# Tuning a minibinder against a *Thalassoglobus* anti-sigma factor antagonist

Our starting design is a 76-residue minibinder that lays two helices against an anti-sigma factor antagonist from *Thalassoglobus*. All structures and binding effects here are computed, and would need confirming by experiment.

The target, possibly one domain of the protein: MTLNRSNFFDWKQDGKIHVVTLRVEMLTDEENLEQFDQELASIVESAMPCHMVCDLSSVRYVSSSAIGKFISLHRKMMRTNGQLILCGLQSAVKDILATSHLLKYFHVTDDASQAIKKLK

The starting binder: QSFFNLSSSESKEIFKAARIAFKNAVDEFEEEGDPEDARIFAPILRDIIKEHKGMSSKTLKEFRKLIKRLEKIAKR

The binder's first helix runs past the target's Thr99, Ile96, Ser64 and Ile67, ending in acidic residues that pair with the target's Arg75 and Arg79. Its second helix rests against the target's Ile71, Tyr105 and His101. Each candidate is compared with the baseline, the best design so far.

## Ile20→Gly

According to the prediction, Ile20→Gly makes the binder no better or worse at holding the target. This first-helix isoleucine only grazes the target's Ser64, so glycine, with no lasting contact, gives up little.

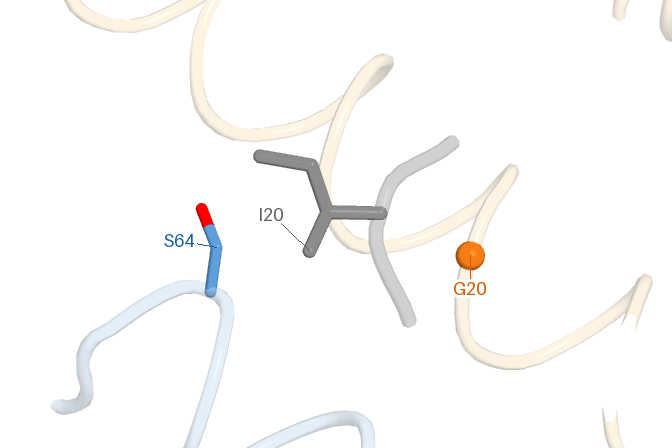
Ile20→Gly near the target's Ser64, with the old side chain gray, the new residue orange and the target's residues blue. In every panel, a dashed line is a polar contact in that particular model; the text goes by what most predictions agree on, which may be fewer bonds.

## Glu32→Met

As a result of Glu32→Met, predicted affinity is neither gained nor lost. Glutamate forms salt bridges with the target's Arg75 and Arg79, while neutral methionine merely brushes Arg79. Those bridges seem dispensable, perhaps because the binder's Glu28 and Asp37 also pair with Arg75.

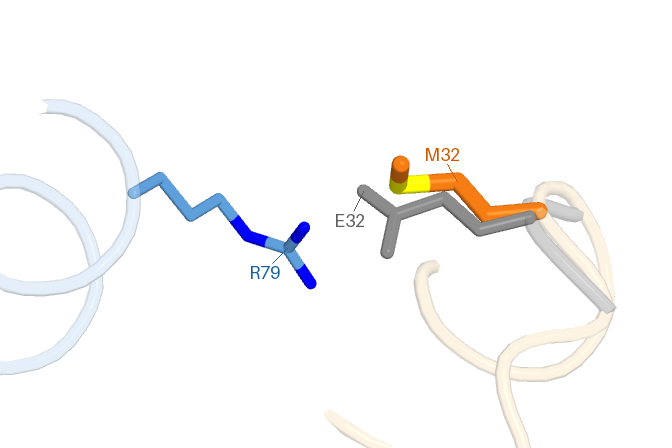
Glu32→Met beside the target's Arg79, with the old binder laid onto the new pose.

## Glu32→Asp

With Glu32→Asp, the binder is expected to bind just as before. Aspartate is one carbon shorter but keeps the charge and both salt bridges.

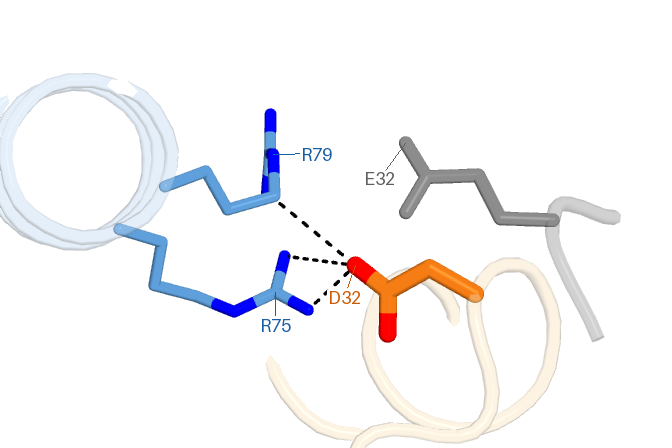
Glu32→Asp with the target's Arg75 and Arg79.

## Pro35→Lys

The prediction has Pro35→Lys leaving the binder's hold unchanged. Neither side chain at this second-helix position stays in touch with the target.

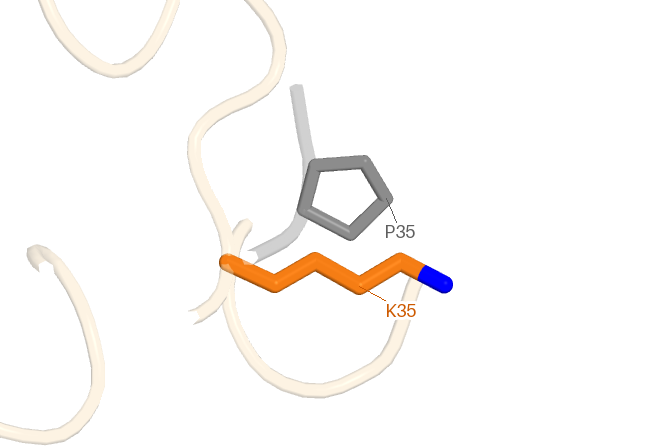
Pro35→Lys, with no target residue close enough to draw.

## Leu6→Ser

Leu6→Ser brings no gain or loss in computed affinity. Leucine, in the binder's opening loop, leans on the target's Thr99. Small, polar serine lets that contact go, apparently at little cost.

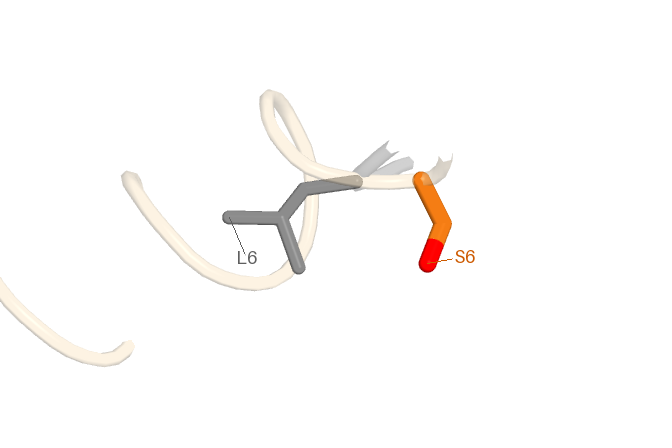
Leu6→Ser, with the old binder laid onto the new pose and no target residue nearby.

## Ala17→Gln and Ile48→Gln

With Ala17→Gln and Ile48→Gln, the binder is expected to bind less avidly. In the baseline, Ala17 sits against the target's Ser64 and Ile48 against its His101. The candidate has no reliable placement on the target. Long, polar glutamine may fit poorly at either site, but the pair cannot tell us which.

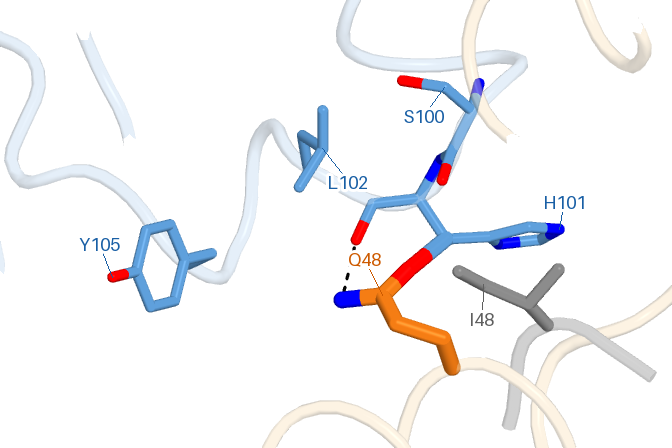
Ile48→Gln among the target's Ser100, His101, Leu102 and Tyr105.

## Phe3→Tyr and Phe4→Tyr

According to the prediction, Phe3→Tyr and Phe4→Tyr make no real difference to the binder's grip. Position 3 loses a faint touch on the target's Ser91, and position 4 still skims its Asp95. The added hydroxyls find no steady partner.

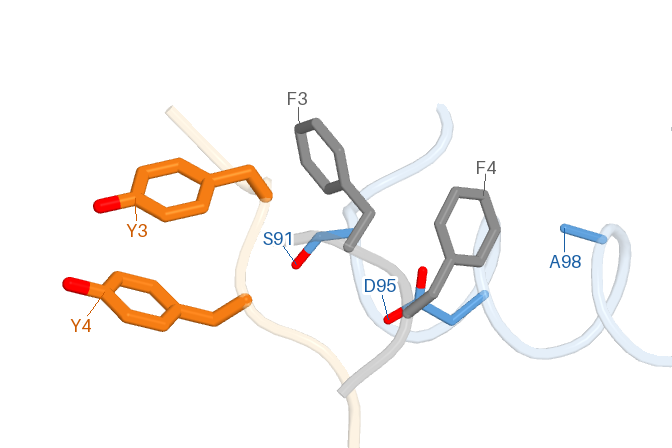
Phe3→Tyr and Phe4→Tyr near the target's Ser91, Asp95 and Ala98.

## Asp37→Arg and Phe41→Met

As a result of Asp37→Arg and Phe41→Met, predicted affinity is lost. Asp37 pairs with the target's Arg75, and Phe41 nestles against its Ile71 and Tyr105. With both replaced, the bound arrangement becomes uncertain. Setting one positive charge against another could be responsible, as could removing the ring.

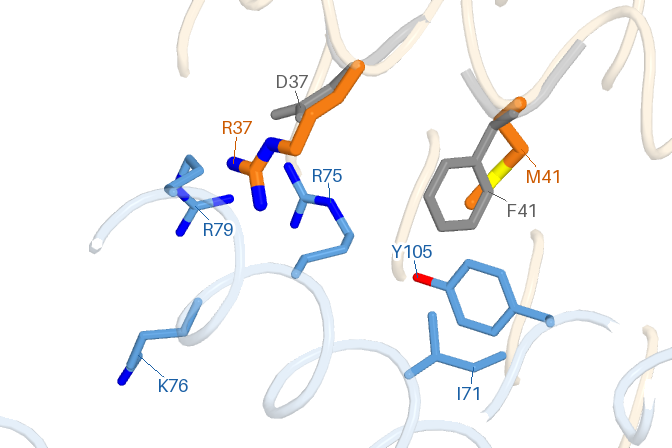
Asp37→Arg and Phe41→Met laid onto the earlier pose, near the target's Ile71, Arg75, Arg79 and Tyr105.

## Asn24→Leu

With Asn24→Leu, the binder is predicted to bind more avidly. Asparagine makes no lasting contact from this spot on the first helix, whereas leucine settles against the target's Ser65. Leucine also favors helices more than asparagine does, which may help. This candidate becomes the baseline.

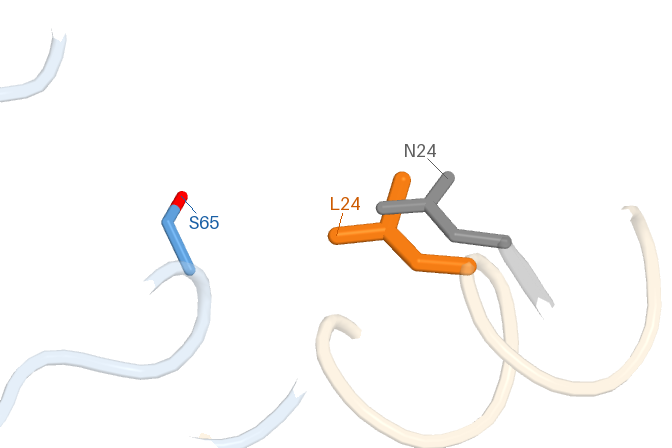
Asn24→Leu beside the target's Ser65.

## Phe29→Leu

Phe29→Leu is predicted to make the binder worse at holding the target. Both side chains lie against the target's Arg75, but the pose shifts. The binder's Phe22 gains contact with the target's Ile71, Phe41 trades the target's Leu102 for Arg75, and Asp37 stops packing against that arginine. A flat ring may seat arginine better than a branched side chain can.

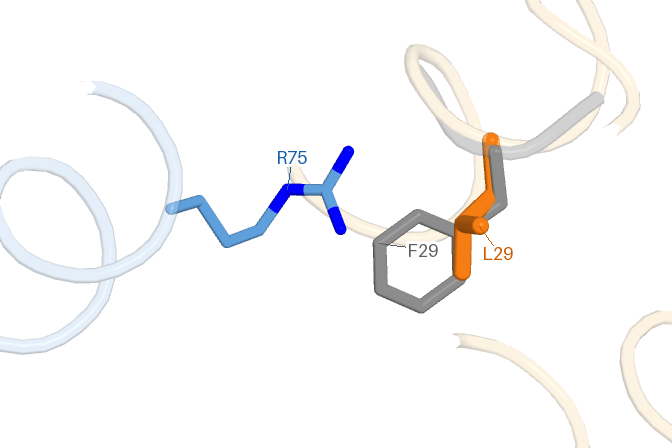
Phe29→Leu at the target's Arg75, with the old binder laid onto the new pose.

## Phe41→Met

Phe41→Met on its own costs predicted affinity. The baseline's ring touches the target's Ile71, Leu102 and Tyr105, and the methionine version cannot be placed with confidence. Flexible methionine probably fills this hydrophobic patch less well. That could explain the earlier double change, leaving the effect of Asp37→Arg unknown.

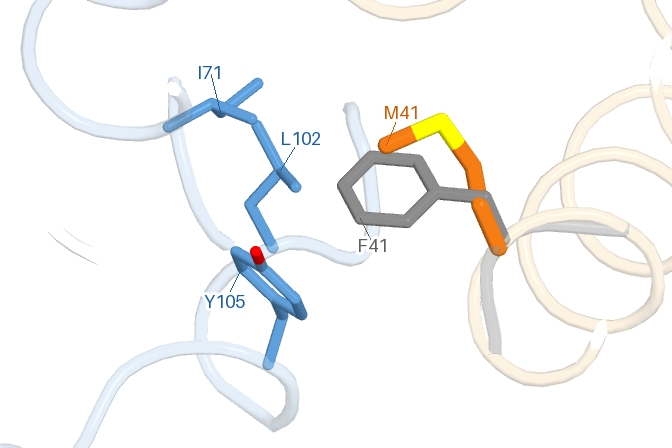
Phe41→Met laid onto the earlier pose, among the target's Ile71, Leu102 and Tyr105.

## Phe4→Leu

With Phe4→Leu, the binder should bind much as before, by the prediction. Neither the baseline's ring nor the leucine keeps contact with the target.

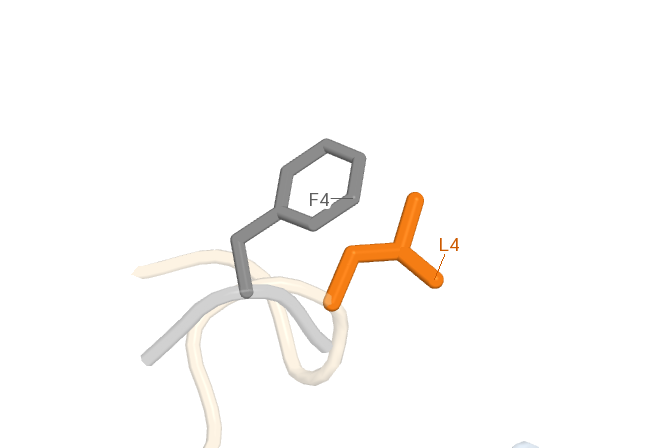
Phe4→Leu, with no target residue within drawing range.

## Gln1→Asn and Phe29→Tyr

According to the prediction, Gln1→Asn and Phe29→Tyr make the binder far worse at holding the target. No dependable complex emerges. Gln1 has no steady target contact to lose, while Phe29 rests on the target's Arg75. Suspicion therefore falls on tyrosine's extra hydroxyl, though neither change is tested alone.

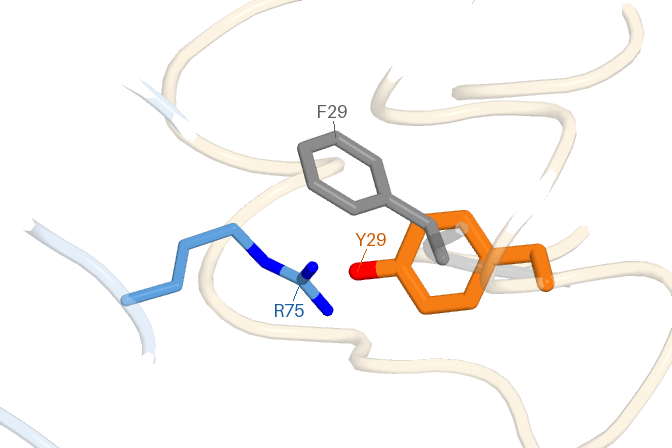
Phe29→Tyr laid onto the earlier pose, next to the target's Arg75.

## Ile48→Thr

As a result of Ile48→Thr, predicted affinity is gained. Isoleucine presses against the target's Ser100 and His101. Threonine is similarly branched but carries a hydroxyl, and it hydrogen-bonds to the backbone of Ser100, which plausibly suits this polar spot better.

Elsewhere on the second helix, Asp37 gains a salt bridge to the target's Arg79, and Ile44 reaches the target's Leu102 and Lys104. The change joins Leu24 in the baseline.

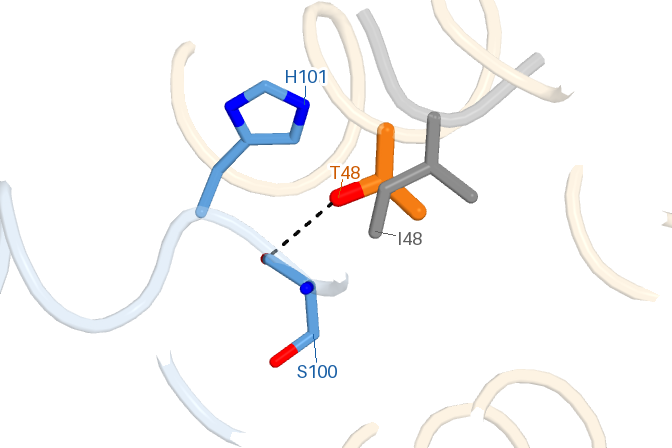
Ile48→Thr with the target's Ser100 and His101.

## Ile14→Pro, Ile20→Gly and Glu51→Asp

With Ile14→Pro, Ile20→Gly and Glu51→Asp, the binder is expected to bind more avidly. The contacts don't explain why. Ile14 lies against the target's Ile96 and Thr99, but proline only brushes Thr99. Glycine reduces position 20's contact with the target's Ser64 to a graze. Asp51 keeps the hydrogen bond to the target's His101 but loses the packing against it. All three changes carry forward, with none individually credited.

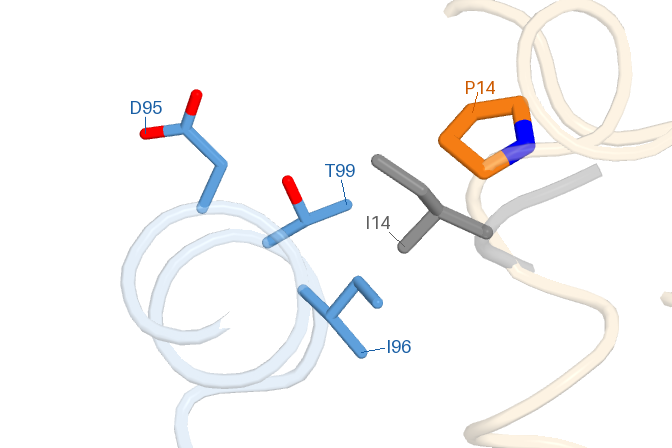
Ile14→Pro near the target's Asp95, Ile96 and Thr99.

## Phe3→Leu, Asp47→Val and Asp51→Val

The prediction makes the binder much worse at holding the target after Phe3→Leu, Asp47→Val and Asp51→Val. Position 3 loses the contact it has in this baseline with the target's Arg60. Both valines touch the target's His101, but the aspartates' hydrogen bonds to it are gone, as is Asp47's salt bridge to the target's Lys104.

The binder's Ile44 also leaves the target's Leu102 and Lys104, though Leu24 regains its Ser65 contact. Losing the polar links is a likely cause, but the three changes cannot be separated.

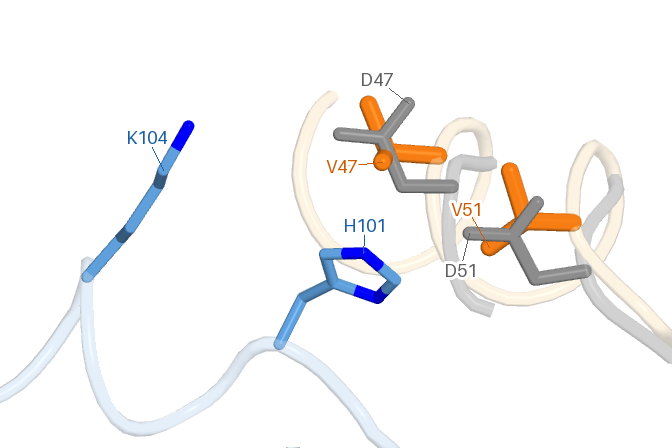
Asp47→Val and Asp51→Val beside the target's His101 and Lys104.

## Pro14→Arg and Ala17→Ile

Pro14→Arg and Ala17→Ile bring a gain in computed affinity. Where proline hardly reaches the target's Thr99, arginine stretches along its Asp95, Ile96 and Thr99 and forms a salt bridge with Asp95. Alanine only skims the target's Val62, Ser64, Ile67 and Ile96, whereas isoleucine fits against Tyr61 and Ile96, with a backbone hydrogen bond to Ser64.

The binder's Ala18 and Leu24 also pick up the target's Ser100 and Ser65, respectively. Either change could drive the gain, and both enter the baseline.

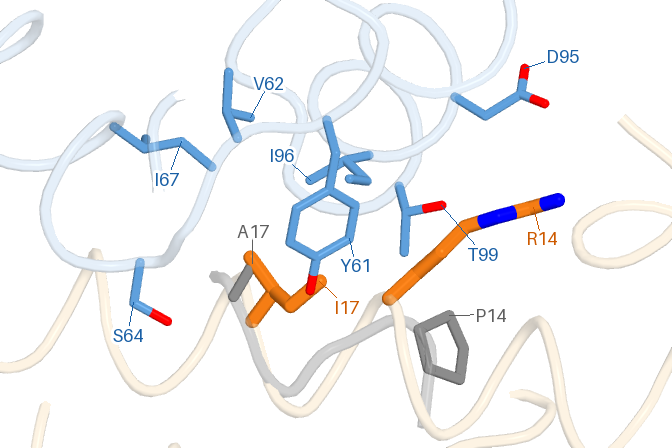
Pro14→Arg and Ala17→Ile among the target's Tyr61, Ser64, Asp95, Ile96 and Thr99.

## The final design

The best design overall: QSFFNLSSSESKERFKIARGAFKLAVDEFEEEGDPEDARIFAPILRDTIKDHKGMSSKTLKEFRKLIKRLEKIAKR

It carries Ile14→Arg, Ala17→Ile, Ile20→Gly, Asn24→Leu, Ile48→Thr and Glu51→Asp. It is predicted to bind far better than the starting design, with a confidently modelled interface.

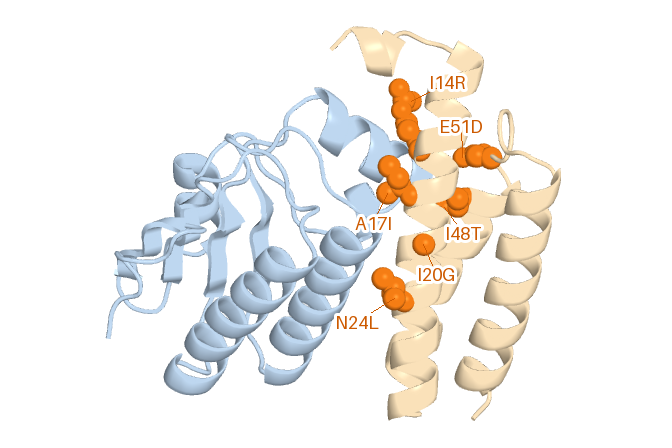
The final complex, with the target pale blue, the binder pale orange and side chains that differ from the start as orange spheres.

## What this target wants from a binder

The predictions favor phenylalanine at two binder positions: 41, against the target's Ile71, Leu102 and Tyr105, and 29, against its Arg75. They also favor leucine at 24, by the target's Ser65, and, as a pair, arginine at 14 and isoleucine at 17, which cover its Asp95, Ile96 and Tyr61.

Around the target's Ser100, His101 and Lys104, they favor short polar side chains: threonine at 48 and probably aspartates at 47 and 51. The binder's acidic Glu28, Glu32 and Asp37 complement the target's arginines, although position 32 can do without its charge. Binder positions 3, 4, 6, 20 and 35 tolerate the changes tried on the starting design.

The predictions argue against leucine at 29 and methionine at 41. Tyrosine at 29, arginine at 37, glutamines at 17 and 48, and valines at 47 and 51 also deserve caution, though each appears only alongside other changes.